# Substitutions in a minibinder against the ABCD3 transporter domain

The surface this binder covers is a patchwork of loops, strands and helices, with exposed tyrosine, leucine and proline side chains among charged neighbours. It belongs to the ABC transporter domain of human ATP-binding cassette sub-family D member 3 (ABCD3). The 75-residue helical minibinder met it mainly through its first helix. All structures and binding outcomes here were computed, and none was checked by experiment.

Target sequence: IKFDHVPLATPNGDVLIRDLNFEVRSGANVLICGPNGCGKSSLFRVLGELWPLFGGRLTKPERGKLFYVPQRPYMTLGTLRDQVIYPDGREDQKRKGISDLVLKEYLDNVQLGHILEREGGWDSVQDWMDVLSGGEKQRMAMARLFYHKPQFAILDECTSAVSVDVEGYIYSHCRKVGITLFTVSHRKSLWKHHEYYLHMDGRGNYEFKQITEDTVEFGS

Starting binder: SEKEERDLKYKAAFLREFLMHEFDASQKKVHKLIELYKSIKRKKDKSEKSMQRLKDKFIEVIGEKAGSSLFFSVR

In silico complex, binder last:
Amino acid sequence: IKFDHVPLATPNGDVLIRDLNFEVRSGANVLICGPNGCGKSSLFRVLGELWPLFGGRLTKPERGKLFYVPQRPYMTLGTLRDQVIYPDGREDQKRKGISDLVLKEYLDNVQLGHILEREGGWDSVQDWMDVLSGGEKQRMAMARLFYHKPQFAILDECTSAVSVDVEGYIYSHCRKVGITLFTVSHRKSLWKHHEYYLHMDGRGNYEFKQITEDTVEFGS
Amino acid sequence: SEKEERDLKYKAAFLREFLMHEFDASQKKVHKLIELYKSIKRKKDKSEKSMQRLKDKFIEVIGEKAGSSLFFSVR
Repeated sequence: IKFDHVPLATPNGDVLIRDLNFEVRSGANVLICGPNGCGKSSLFRVLGELWPLFGGRLTKPERGKLFYVPQRPYMTLGTLRDQVIYPDGREDQKRKGISDLVLKEYLDNVQLGHILEREGGWDSVQDWMDVLSGGEKQRMAMARLFYHKPQFAILDECTSAVSVDVEGYIYSHCRKVGITLFTVSHRKSLWKHHEYYLHMDGRGNYEFKQITEDTVEFGS
Repeated sequence: SEKEERDLKYKAAFLREFLMHEFDASQKKVHKLIELYKSIKRKKDKSEKSMQRLKDKFIEVIGEKAGSSLFFSVR
């Protein structure tokens, strides 16, 4: 993903950064920092093709190779299986050749495997937005990420309700399978999982730099 | 085509997550908006009537300024 002289603006047209330049290659995780309103949502809009560019050039992956995972992930109407494969359906799962056993492994890896027995199997239907805790929703969304294996993912405060051990596994597994991450988080434990930071100060300035032992943490 | 349907599925999923998280929009209202959006895109319906329906739904879900802006973006 490469931003080449890209203006970043709000939906109302207010310019947040006049000239955004940085490049993220596969395998280079980026920690995104800055105060509320600094431009994170506008960055995600541009990456998600929810807004046309007003200038510059953006090189990004094909659609379906970039996922957005928010702090409170969407749980769809349907079965327990549907939660892991969303937005796919069962026919898509069959076409991909991915068994329910593999889906169980994804759940086990995020310490959510017990939910299968607890909720009465893969074909059980519940109001998953109400039934699942915040941490269970976050773990479900991570299993969903492992199912889809996108080239890039935006993780927006989406491990805030999971243990440090599960968080560590998620970042290690994404690296192993080639998912490159843009992370928004305040957690100190995450700095070791990222190669670069992108700091936006909310005043039109930004800094994109490699994370080293000398890097000062930004509280955002 | 299969590629077009796949691309629509993922774009609609991205839009849904963004609407619910960024604007704290209700799940019911967002669901109706997303279903209308997908229906219009599958039919490739660019009629003035359908575009106004979609715009009105965006405004209903996230307000006039943000709704109009985002409608223009995804139209």

## S73G

In predicted binding, S73G was an improvement over the starting design. In the binder's fourth helix, Ser73 had hydrogen-bonded to the backbone of target Leu50 and rested against Trp51. Glycine only grazed that loop, so the local contacts do not explain the gain. The binder may have settled differently, since its Tyr10 gained hydrogen bonds to target Lys96 and His148. S73G was carried forward.

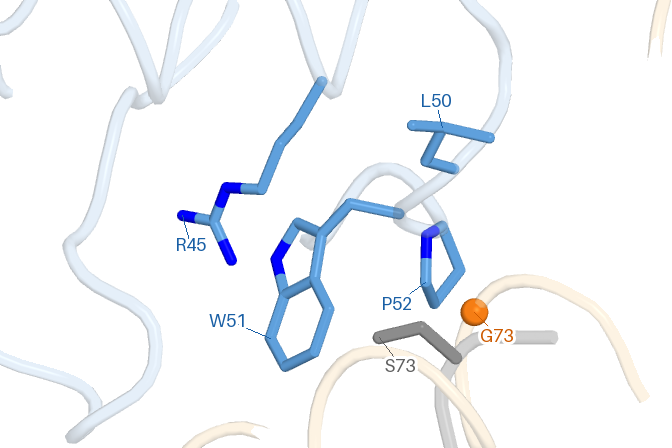
S73G, with the old side chain gray, the new residue orange, and target Arg45, Leu50, Trp51 and Pro52 blue. Dashes in these pictures mark polar contacts in a single prediction; the text counts only contacts that most of the models share.

## K9I+Y10L

K9I+Y10L was modelled as probably looser than the best design so far. At binder position 9, isoleucine kept lysine's contact with target Pro87 but lost its salt bridges to Asp88 and Asp92. At position 10, leucine still touched target Phe67 and Pro87 but lacked tyrosine's hydrogen bonds to Lys96 and His148. Either loss of polar contacts could have mattered, and the pair was dropped.

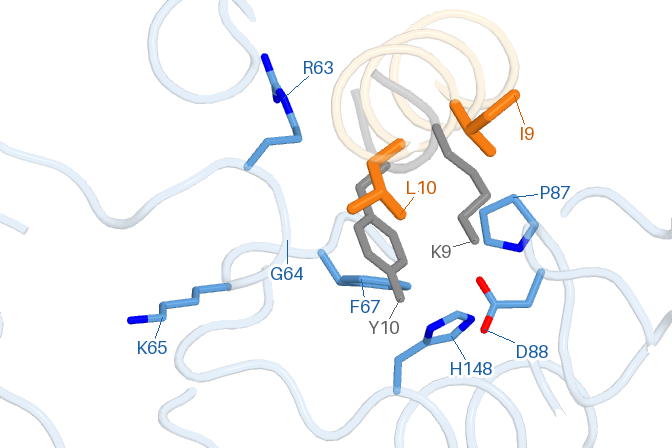
K9I+Y10L near target Phe67, Pro87, Asp88 and His148.

## D24K

With D24K, predicted affinity was preserved. Neither aspartate nor lysine made a lasting target contact from this binder loop, which may be why the charge reversal mattered little. Asp24 stayed.

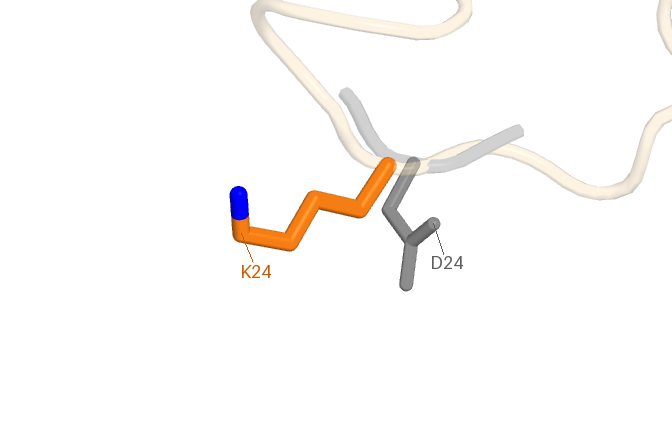
D24K, with no target residue near enough to draw.

## M20I

After M20I, computed affinity was on a par with the best design so far. Both methionine and isoleucine lay against target Tyr74 from the first helix, suggesting that a shorter, branched hydrophobic side chain could do the same job. Met20 stayed.

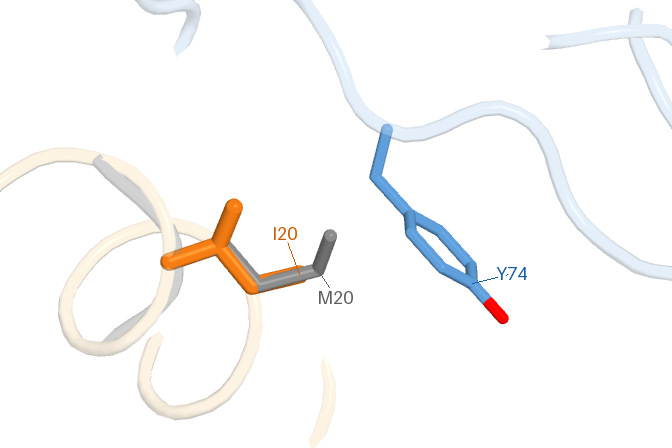
M20I beside target Tyr74.

## Y10R

Y10R yielded a mutant predicted to grip less firmly than the best design so far, and it was dropped. Arginine reached the backbone of target Gly64 and still met Phe67, but gave up Pro87 and the hydrogen bonds to Lys96 and His148. It also brought a positive charge near target Lys96. Alongside the earlier leucine mutant, this suggests that the site suits an aromatic ring with a polar tip.

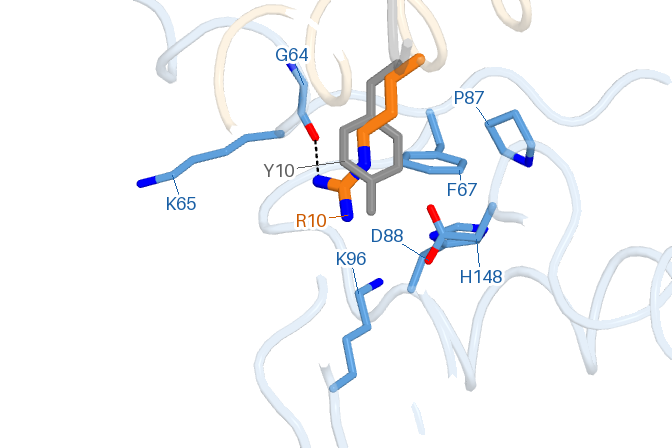
Y10R among target Gly64, Phe67, Pro87, Lys96 and His148.

## R16A+H21N

For modelled binding, R16A+H21N was a step up from the best design so far. Alanine at binder position 16 surrendered arginine's hydrogen bonds to target Tyr74 and Tyr86 while still touching Tyr74. Asparagine at 21 kept histidine's contacts with target Tyr68 and Pro70, and added hydrogen bonds to Tyr68 and Asp156. Binder Asp24 also gained a salt bridge to target Arg72.

Removing a bulky charge may have eased the helix into place, or the amide may have fitted better, but this mutant alone could not separate the two. Both substitutions were carried forward.

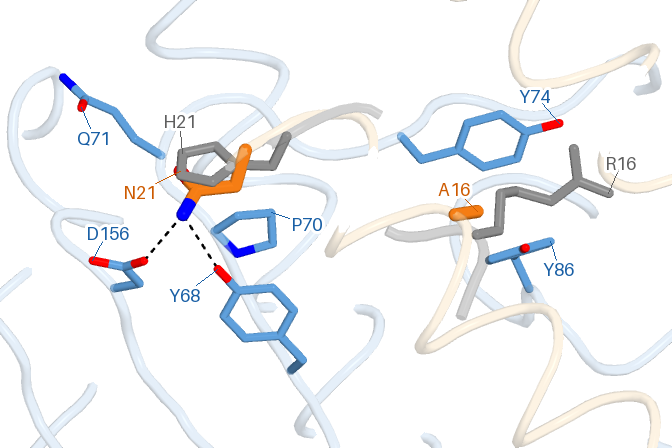
R16A+H21N with target Tyr68, Pro70, Tyr74, Tyr86 and Asp156.

## M20Y

M20Y came out as probably a little looser in the prediction than the best design so far. Tyrosine touched target Arg72, Tyr74 and Met129, as methionine had, and its backbone gained a hydrogen bond to Arg72. Those contacts offer no clear reason for the slight decline, though a rigid ring may be harder to accommodate. Met20 stayed.

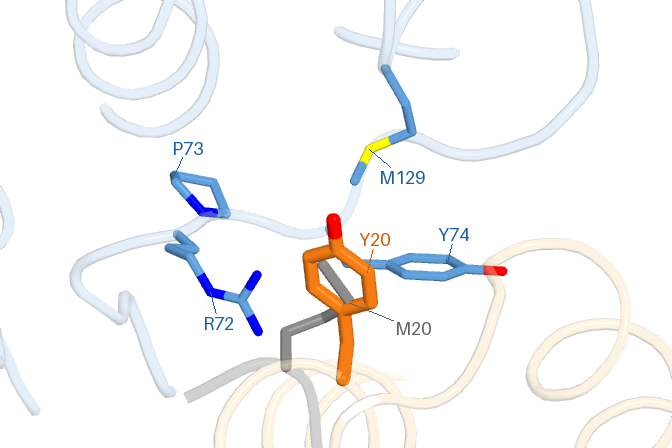
M20Y beside target Arg72, Pro73, Tyr74 and Met129.

## M20Q

With M20Q, expected affinity held steady. Glutamine remained against target Tyr74 and exchanged methionine's other packing for hydrogen bonds to the backbone of Arg72 and Pro73. Meanwhile, binder Asn21 lost its bonds to target Tyr68 and Asp156, so gains and losses may have cancelled. The substitution was not kept.

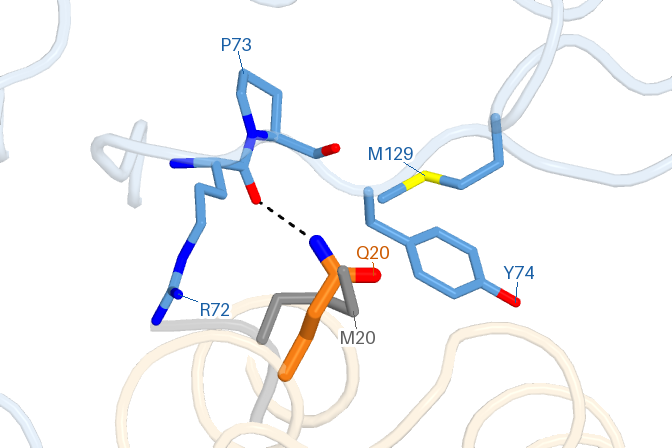
M20Q with target Arg72, Pro73, Tyr74 and Met129.

## K65H+V74F

After K65H+V74F, the binder showed a predicted loss of affinity relative to the best design so far. In its fourth helix, Lys65 had only brushed target Asn12, and histidine found no stable partner. Phenylalanine at binder position 74 met target Leu50, as valine had. The larger ring may have shifted the binder, but neither substitution was tested alone, and both were dropped.

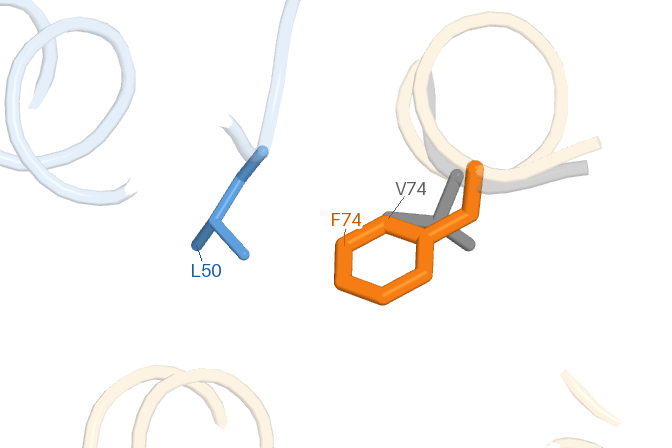
V74F beside target Leu50.

## Q27N

Q27N gave a binder expected to hold the target more firmly than the best design so far. In the second helix, asparagine preserved glutamine's contacts with target Tyr74 and Met129 and its hydrogen bond to the Met75 backbone, while also nestling against Met75. Binder Asn21 gained a bond to the backbone of target Gln71. An amide shorter by one carbon plausibly let this region sit closer. Q27N was carried forward.

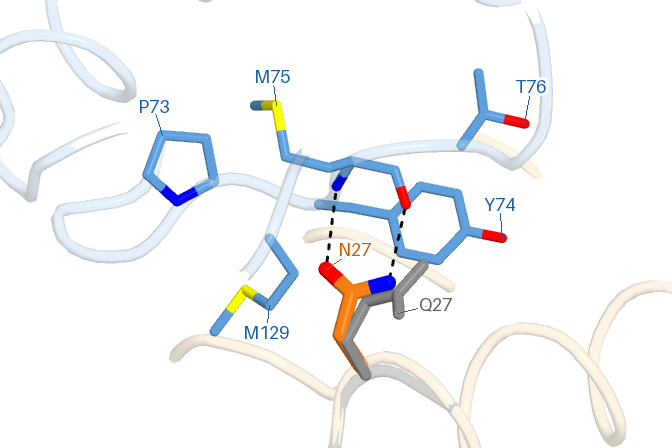
Q27N near target Tyr74, Met75 and Met129.

## N21H

In predicted binding, the reversion N21H was neither a gain nor a loss against the best design so far. Histidine lost asparagine's hydrogen bonds to target Tyr68 and Gln71, but still bonded to Asp156 and lay against Tyr68 and Pro70. This hints that R16A mattered more in the earlier pair, although Q27N had since changed the background. Asn21 stayed.

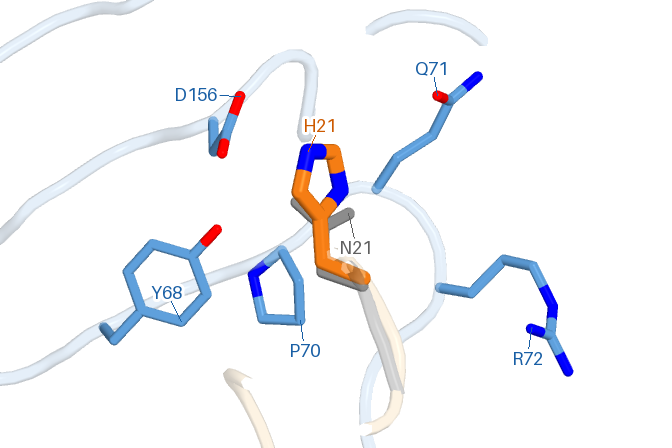
N21H among target Tyr68, Pro70, Gln71 and Asp156.

## K9R+N21H

K9R+N21H was computed to be probably indistinguishable from the best design so far. Arginine at binder position 9 retained the salt bridge to target Asp92, lost the one to Asp88 and hydrogen-bonded to the Pro87 backbone. Binder His21 behaved as it had alone. Keeping a positive charge beside the target's aspartates may have been enough at position 9. Neither substitution was kept.

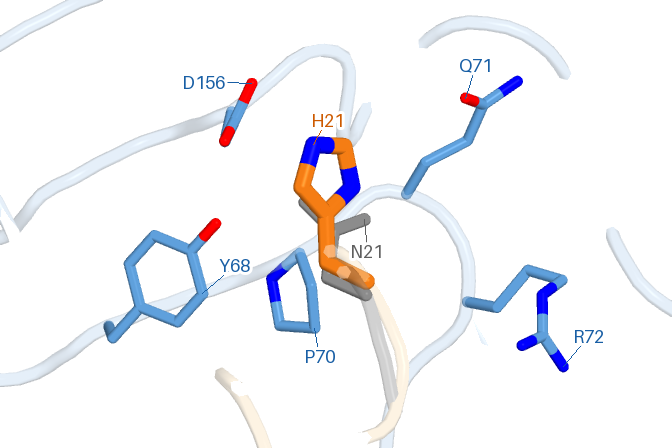
N21H with target Tyr68, Pro70, Gln71, Arg72 and Asp156.

## E17M

Modelled affinity was maintained with E17M. Binder Glu17 had formed a salt bridge with target Arg144 and a hydrogen bond to the Tyr74 backbone. Methionine lost both, but stayed against target Tyr68, Pro70 and Tyr74 and also reached Pro73 and Tyr86. Broader nonpolar contact may have compensated. Glu17 stayed.

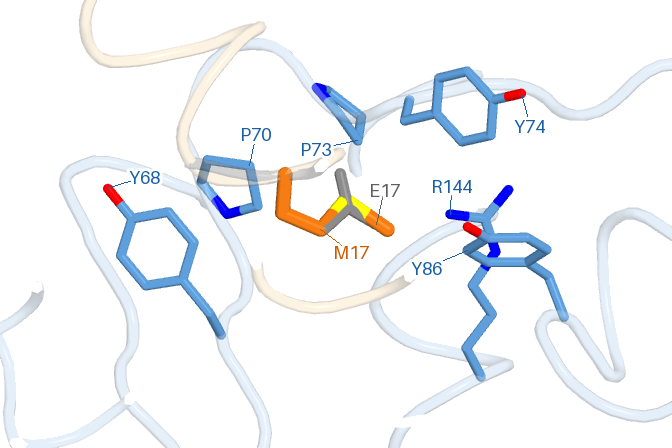
E17M among target Tyr68, Pro70, Pro73, Tyr74, Tyr86 and Arg144.

## E17N+N21H

After E17N+N21H, predicted affinity was level with the best design so far. Binder Asn17 kept the contacts with target Tyr68 and Pro70 and the bond to the Tyr74 backbone, without the Arg144 salt bridge. Binder His21 again bonded to target Asp156. With both methionine and asparagine tolerated at 17, that salt bridge appeared dispensable. The pair was not kept.

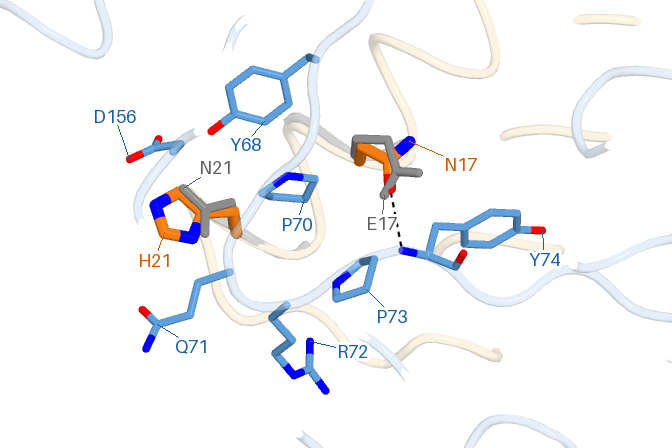
E17N+N21H near target Tyr68, Pro70, Tyr74 and Asp156.

## S73G+R16A+H21N+Q27N

The best design overall combined S73G+R16A+H21N+Q27N. Its predicted binding ranked far above the start, and its interface was modelled with confidence.

Final binder: SEKEERDLKYKAAFLAEFLMNEFDASNKKVHKLIELYKSIKRKKDKSEKSMQRLKDKFIEVIGEKAGSSLFFGVR

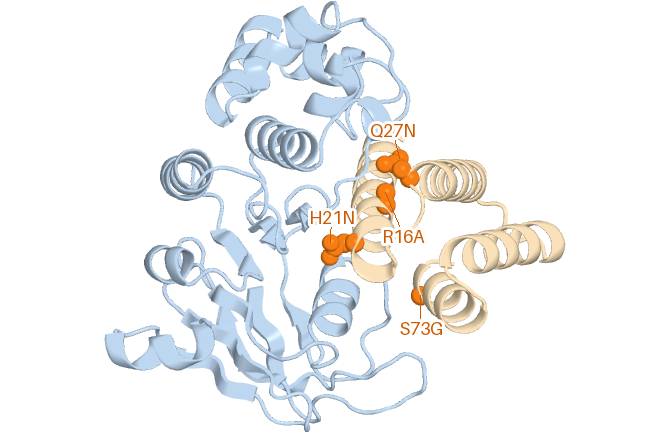
The final complex, with the target pale blue, the binder pale orange, and side chains that differ from the start as orange spheres.

## What this target wants from a binder

The predictions favored a first helix with an aromatic and hydrophobic face. Binder Phe14, Leu15 and Phe18 gathered around target Leu50, with both rings also reaching Tyr68, though none was varied. Near target Pro87, the favored binder residues were tyrosine at 10 and a positive side chain, lysine or arginine, at 9.

Around target Tyr74, the models preferred compact binder residues: asparagine at 27 and, tested only in a pair, alanine at 16. Position 21 accepted asparagine or histidine, each able to hydrogen-bond to target Asp156. Binder position 17 tolerated glutamate, methionine or asparagine, and 20 tolerated methionine, isoleucine or glutamine. In the fourth helix, glycine was favored over serine at 73.

The predictions argued against arginine at binder position 10, the pairs K9I+Y10L and K65H+V74F, and, more mildly, tyrosine at 20.